User: How can a binder grip a helical surface crowded with glutamates, with basic residues among them and little hydrophobic area? This site belongs to a protein adenylyltransferase, and my binder is a nanobody.

Target: MKRLEEIQEILRQKKPILREKFKVKEIGIFGSFVRGEEKDTSDLDILVELERPVGLIKFVGLQNYLSDELGEKVDLVTKSALKPRIKKNILSEVVYI

Starting nanobody: QVQLVESGGGLVQAGGSLRLSCAASGFTSSGYLRRWYRQAPGKEREWVAAINMRGGNTYYADSVKGRFTISRDNAKNTVYLQMNSLKPEDTAVYYCNVFLLDNNYGGKDYWGQGTQVTVSA

Predicted structure:
């Protein structure tokens, strides 16, 4: 639960780099870290919206960058990749930066 | 084997200062984000500050901004927490933390045993 404040602070400071280098329009946290249910093995779920579609290499590069900066194993998901059935639940809990 | 050892806690009056240390060993190629957490009696553990040992970037919880300063000594694999203008609400056990990725088992947090900070009115 208290890790959420840390993650938010780091992402807030990194937001200019995310916009400029990685073309991130919007970024948010969802899943177990937002619900306070995270365990030692939990991935940090990050939702992004990019200015344009990117290839796999750039996507993995962003995921690795976030993992390194946050000190957590990041599971990066784009808004467009969300299936309709789960999208409503994710969007209802996401904490945008 | 990973070890984190905190020191520097104690009893201090409100308005006073303390400096905590966390010496780390057993890892050198990952775990660059070092963190301080604290836990007051009857409360959940809460994040206090973090530093990236590689780039030196620092991060603070709102409750301590302007009063606490985190710093590093990479040669000693040690981080420090300078706590100024202490308030009774800063009373807690302070823990040092690192998160290390493990390819076989995901990632794992490592914690020190903690150091007690008590701030009297």

Model: Charged groups interact well with water, so covering them is costly unless the binder supplies suitable partners. The structures and binding effects here are a model's predictions, plausible but unmeasured. Numbering is sequential along each chain, not by an antibody scheme. Each mutant is made from and compared with the working design, the best so far.

User: What does A50S/L101F do?

Model: Ala50 in CDR2 grazes target Glu6, and Leu101 in CDR3 rests against target Lys73. The pair is predicted to improve binding and is kept. Ser50 hydrogen-bonds to Glu6, which loses its bond to binder Tyr37, while Phe101 lies against target Ser67 and Glu72. Either the hydroxyl or the broad ring could be responsible.

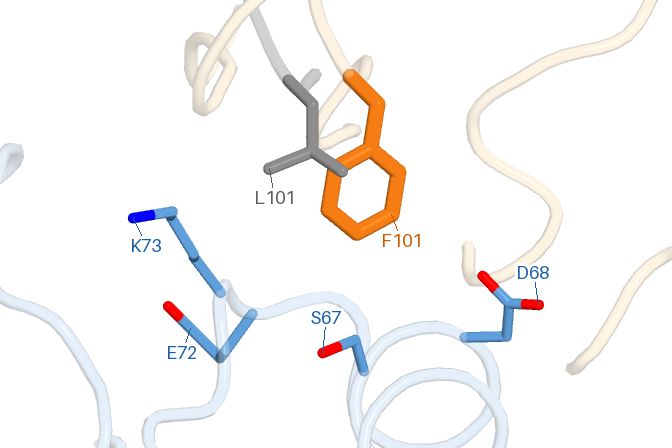
L101F near target Ser67, Glu72 and Lys73, with the old side chain gray, the new orange and the target blue. Throughout, dashed lines are the polar contacts of just the one model drawn; the description keeps to bonds found in a majority of the models.

User: And R54K/F99R?

Model: Arg54 in CDR2 has no stable partner; Phe99 in CDR3 touches target Gly71. Computed binding goes up, and both changes carry forward. Lys54 only brushes target Asp68, but Arg99 forms a salt bridge with target Glu72 and hydrogen-bonds to Asp40's backbone. These bonds may outweigh repulsion from nearby target Arg3, though neither change is tested alone.

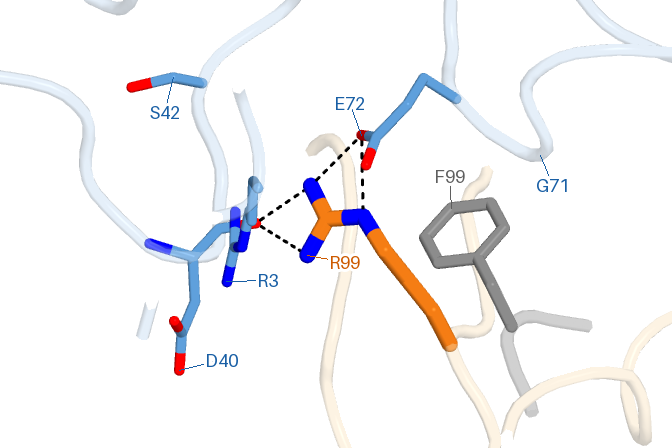
F99R among target Arg3, Asp40, Gly71 and Glu72.

User: What about K108Y?

Model: Lys108 in CDR3 just reaches target Asp40. Predicted binding is weaker, so lysine stays. Tyrosine finds no lasting contact, and losing a positive charge near an acidic surface may explain the cost.

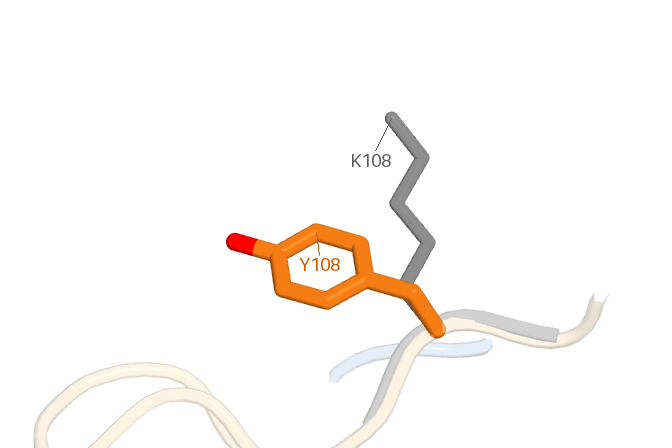
K108Y, with no target residue close enough to draw.

User: How does Y59A fare?

Model: Tyr59 in CDR2 lies across target Ile10, Gln13 and Lys14 and hydrogen-bonds to Glu69. The calculation disfavors the change. Alanine reaches only Ile10, and new bonds from binder Asn52 and Lys54 to target Asp68 apparently cannot make up for the missing ring and hydroxyl.

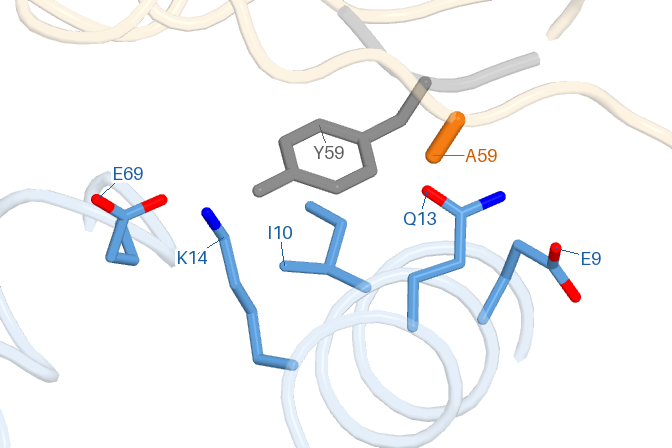
Y59A beside target Ile10, Gln13, Lys14 and Glu69.

User: What happens with S50R/N52Y?

Model: In CDR2, Ser50 hydrogen-bonds to target Glu6, and Asn52 to target Glu69. Computed binding drops sharply. The mutant cannot be placed reliably, so crowding by the larger side chains is only a guess.

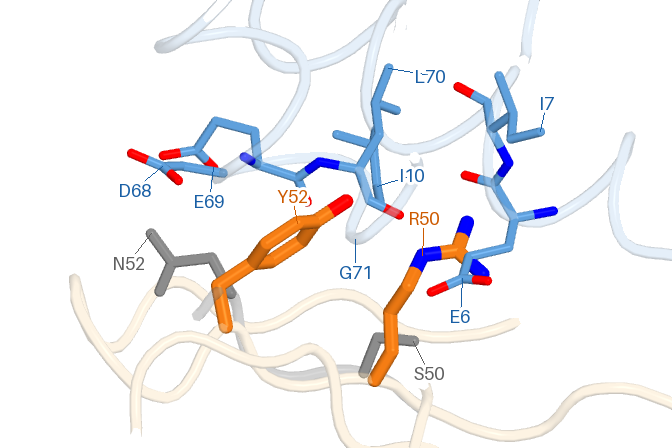
S50R/N52Y overlaid on the earlier pose, near target Glu6, Ile10 and Glu69.

User: And with Y59D/D102Y?

Model: Tyr59 covers the patch around target Ile10, while Asp102 in CDR3 skims target Lys73. The modelled interaction gets much weaker, with no dependable arrangement. Aspartate at 59 removes the ring and would bring negative charge near target glutamates, a plausible but unisolated cause.

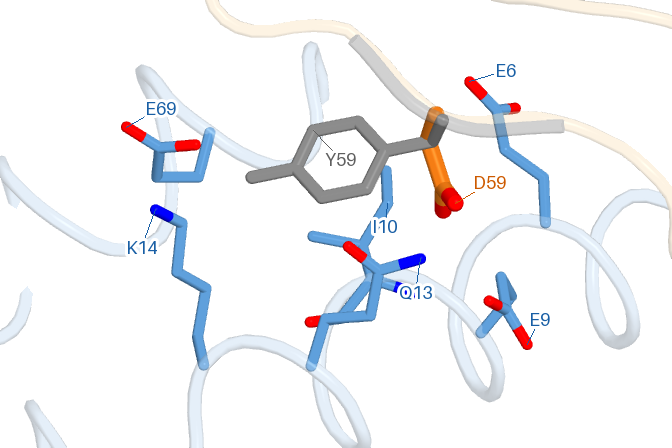
Y59D overlaid on the earlier pose, near target Glu9, Ile10 and Glu69.

User: What does R34Y do?

Model: Arg34 in CDR1 makes a salt bridge with target Glu6 and bonds to the backbone of target Leu70. Predicted binding is essentially unchanged, and the working design keeps arginine. Tyrosine has no persistent contact, so those bonds seem dispensable, perhaps because binder Arg35 also pairs with Glu6.

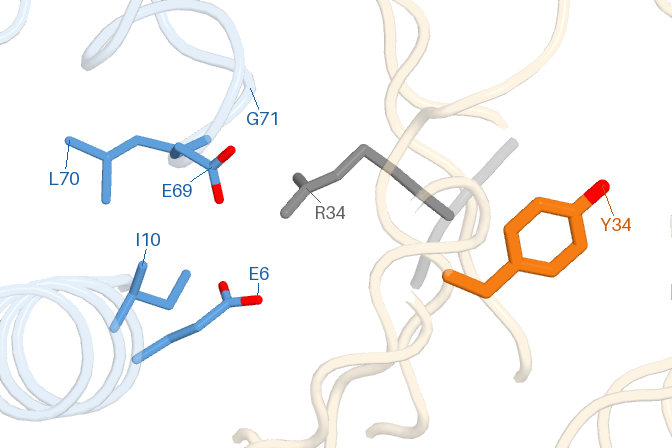
R34Y with target Glu6 and Leu70.

User: And next door, R35P?

Model: Arg35 forms salt bridges with target Glu6 and Glu72 and bonds to Leu70's backbone. Proline is predicted to impair binding severely, and no trustworthy complex emerges. Lost charge pairing probably matters, and proline may also distort the strand.

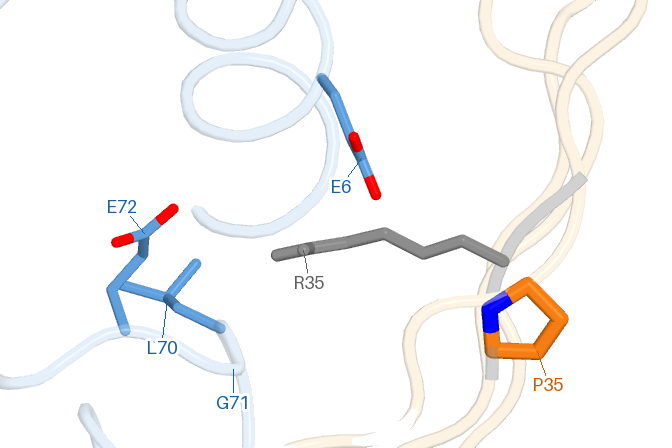
R35P with target Glu6, Leu70 and Glu72.

User: How about Y105G?

Model: Tyr105 in CDR3 makes glancing contact with target Thr41. The modelled interaction gets stronger, so Gly105 joins the working design. It merely grazes target Lys73, which binder Phe101 stops touching. The contacts do not explain the gain; glycine may let the loop settle more easily.

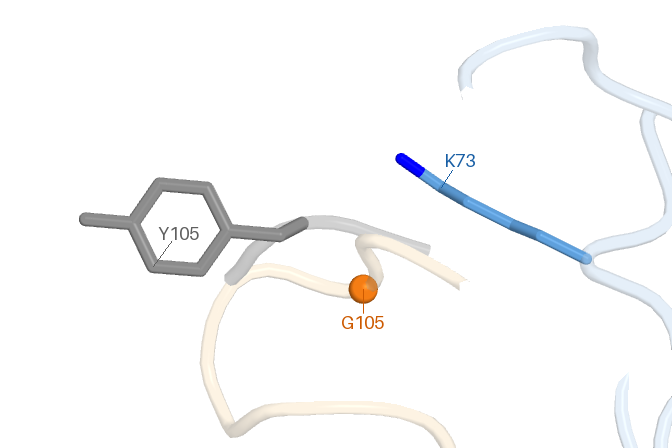
Y105G near target Lys73, with the old binder overlaid on the new pose.

User: What comes of L33E/Y59L?

Model: Leu33 in CDR1 sits loosely by target residues including Glu6, Ile10 and Glu69; Tyr59 now rests on target Glu9, Ile10 and Gln13. This mutant is strongly disfavored by the calculation, and its placement is uncertain. Repulsion between glutamates and loss of the ring could both contribute.

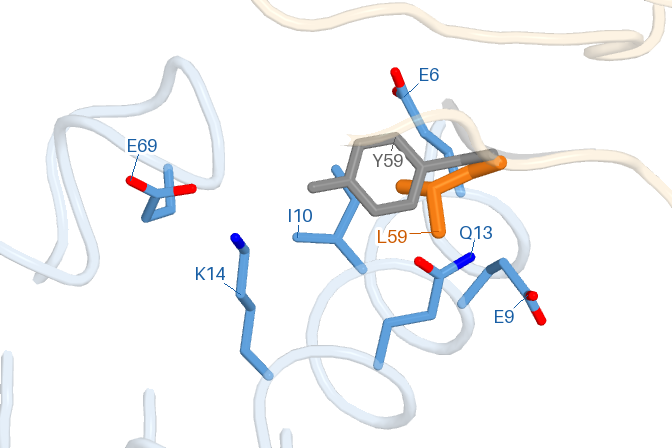
Y59L overlaid on the earlier pose, near target Glu9, Ile10 and Gln13.

User: And Y59Q/G107N?

Model: Tyr59 has those same partners, and Gly107 in CDR3 lightly meets target Asp40. Predicted binding is far weaker, with no reliable geometry. Glutamine may cover the helix poorly, or asparagine may strain the loop.

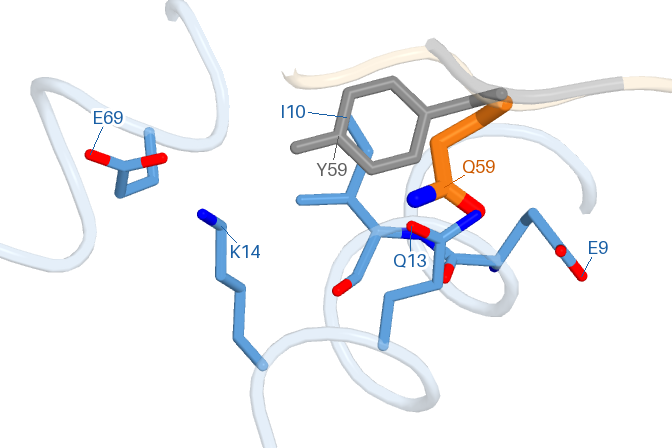
Y59Q superposed on the earlier pose, beside target Glu9, Ile10 and Gln13.

User: What about R99H/G107L?

Model: Arg99 now forms salt bridges with target Asp40 and Glu72, and Gly107 borders Asp40. Computed binding falls steeply. His99 touches target Arg3 instead, and Leu107 finds no regular partner. Shorter and mostly neutral, histidine probably cannot link the acids, although leucine may share the blame.

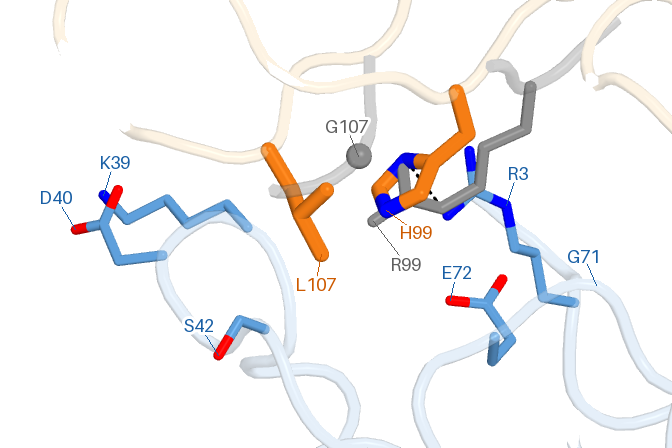
R99H/G107L with target Arg3, Asp40 and Glu72.

User: How does Y59N/G107Y compare?

Model: Tyr59 lies along the target helix at Ile10, and Gly107 is at the edge of target Asp40. The pair is predicted to impair binding greatly, leaving the complex unresolved. Too little side chain at 59 or too much at 107 could account for it.

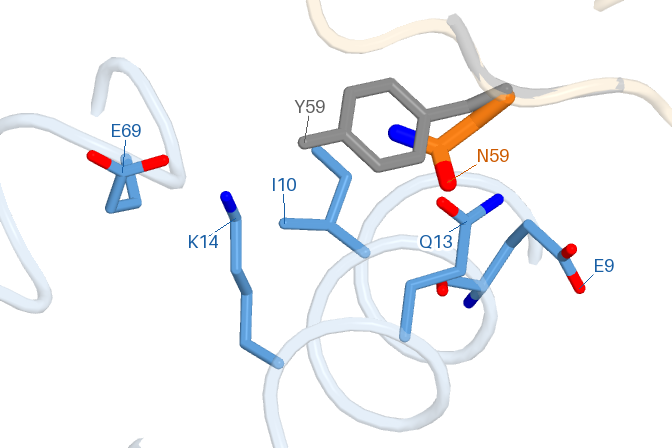
Y59N laid onto the earlier pose, by target Glu9, Ile10 and Gln13.

User: And N52M/F101M?

Model: Asn52 now only brushes target Glu69, while Phe101 presses against target Gly71 and Glu72. Computed binding goes down. Met52 skims target Asp68 and Glu69, and Met101 meets target Glu72 and Lys73. A flexible chain may fit this loop less well than a flat ring, but losing the amide at 52 could also matter.

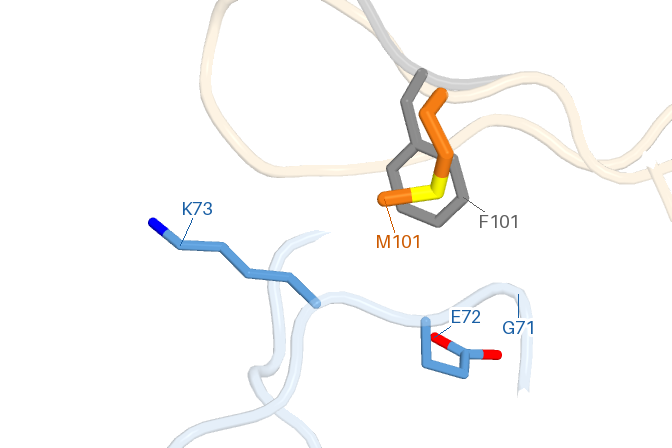
F101M against target Gly71, Glu72 and Lys73.

User: What does N52Y/Y59W do?

Model: Asn52 is marginally in touch with target Glu69; Tyr59 spans target Glu9, Ile10 and Gln13. The modelled interaction weakens greatly, and the nanobody shifts. Tyr52 takes over target Ile10, Gln13 and Lys14, while Trp59 moves to target Glu6 and Glu9. Both make hydrogen bonds, but binder Arg35 and Trp47 lose their packing against Glu6, suggesting that the added bulk displaces a better fit.

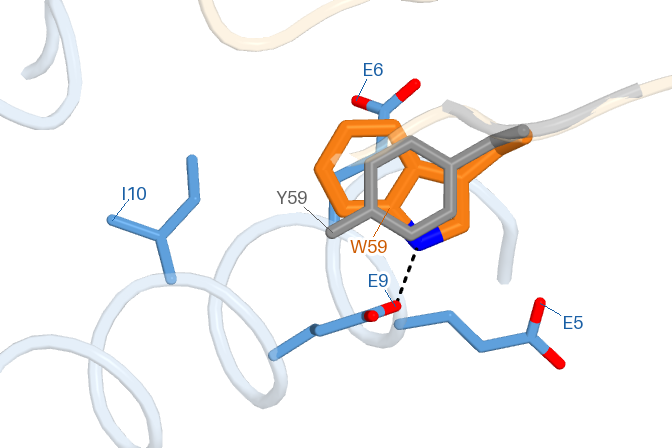
Y59W near target Glu6, Glu9 and Ile10, with the old binder overlaid on the new pose.

User: What about L33Y/Y59Q?

Model: Leu33 loosely borders target Ile10 and Glu69, and Tyr59 covers Ile10 and its neighbours. The calculation heavily disfavors the pair. Tyr33 contacts Ile10 and bonds to Glu69's backbone; Gln59 touches target Glu9 and Ile10 and bonds to Gln13. These reasonable-looking contacts do not explain the drop.

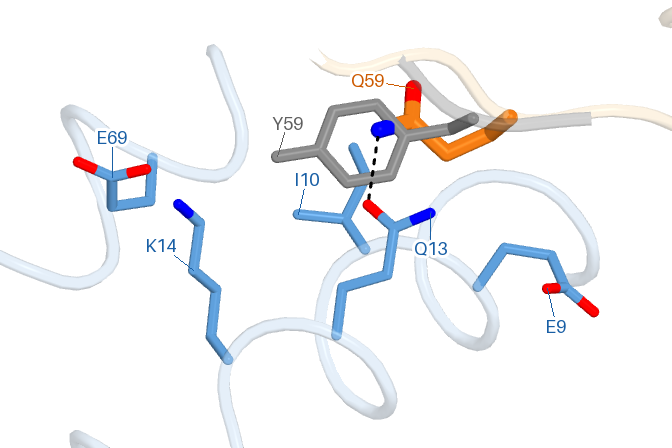
Y59Q with target Glu9, Ile10 and Gln13.

User: And R35G/Y59L?

Model: Arg35 pairs with target Glu6, and Tyr59 sits farther along the same target helix. Predicted binding is much weaker, without a credible placement. Removing a salt bridge and an aromatic surface together probably leaves too little to hold that helix.

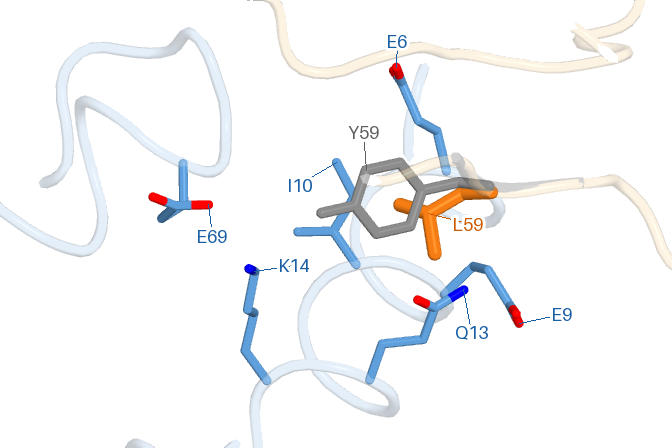
Y59L superposed on the earlier pose, near target Glu6, Glu9 and Ile10.

User: How does F101N/G105Y fare?

Model: Phe101 lies on target Gly71 and Glu72, and Gly105 just reaches target Lys73. Computed binding goes far down. Asn101 holds no stable contact, and Tyr105 only grazes target Asp40, Thr41 and Asp43. Restoring tyrosine undoes an earlier gain, and losing the ring at 101 likely adds to the cost.

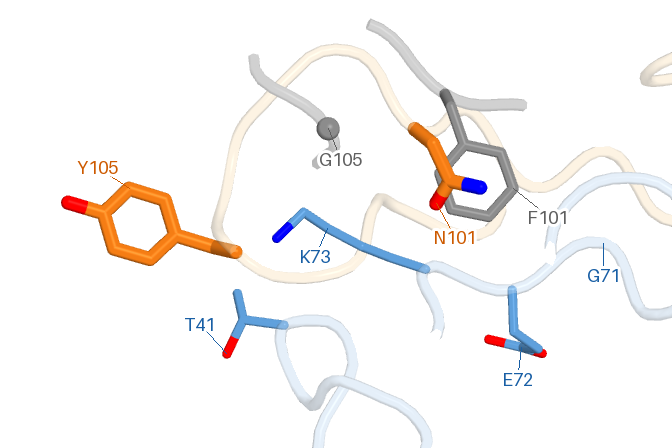
F101N/G105Y with target Thr41, Gly71, Glu72 and Lys73.

User: What happens with R35A/G107D?

Model: Arg35 lies against target Glu6 in a salt bridge, and Gly107 skirts target Asp40. The modelled interaction gets far weaker. Ala35 hardly reaches Glu6, although binder Tyr37 regains its hydrogen bond there, and Asp107 brushes Asp40. Removing a positive charge and adding a negative one both plausibly hurt on this acidic surface.

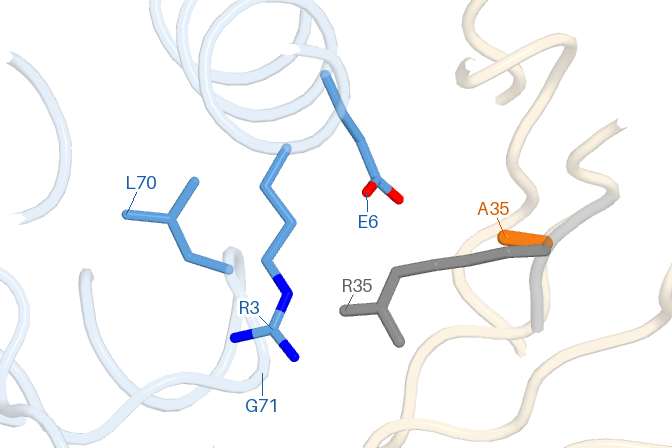
R35A with target Arg3, Glu6, Leu70 and Gly71.

User: Which design is best overall, and what does this target want?

Model: The best carries A50S/R54K/F99R/L101F/Y105G, with a confidently modelled interface and far stronger predicted binding than the start.

Its sequence: QVQLVESGGGLVQAGGSLRLSCAASGFTSSGYLRRWYRQAPGKEREWVASINMKGGNTYYADSVKGRFTISRDNAKNTVYLQMNSLKPEDTAVYYCNVRLFDNNGGGKDYWGQGTQVTVSA

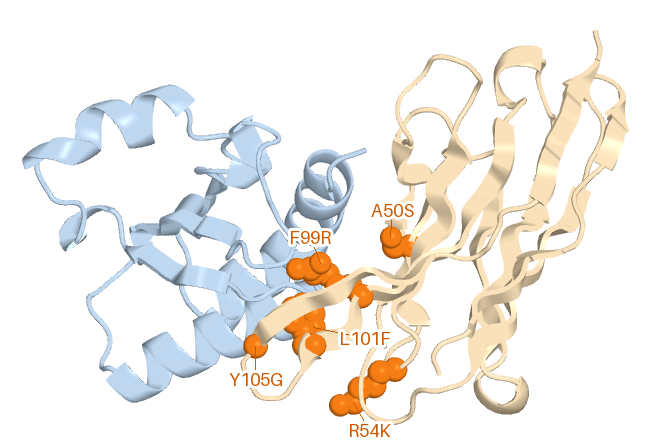
The final complex, target pale blue and binder pale orange, with side chains that differ from the start as orange spheres.

The predictions favor arginines placed to meet particular acids: binder Arg35 at target Glu6, and binder Arg99 between target Asp40 and Glu72. They also favor flat rings, with binder Tyr59 across target Glu9, Ile10 and Gln13, and binder Phe101 on target Gly71 and Glu72. The binder's small Ser50 offers Glu6 a hydrogen bond, while its framework Trp47 and Lys65, never varied, contact the same helix. In CDR3, glycine at 105 and lysine at 108 are each preferred to tyrosine.

The calculations disfavor mutants that remove those arginines or rings, add acids near the target's own, or put bulky side chains at binder positions 50, 52 or 107. Much of this evidence comes from paired changes, so among the main contacts the individual case is clearest for Arg35 and Tyr59.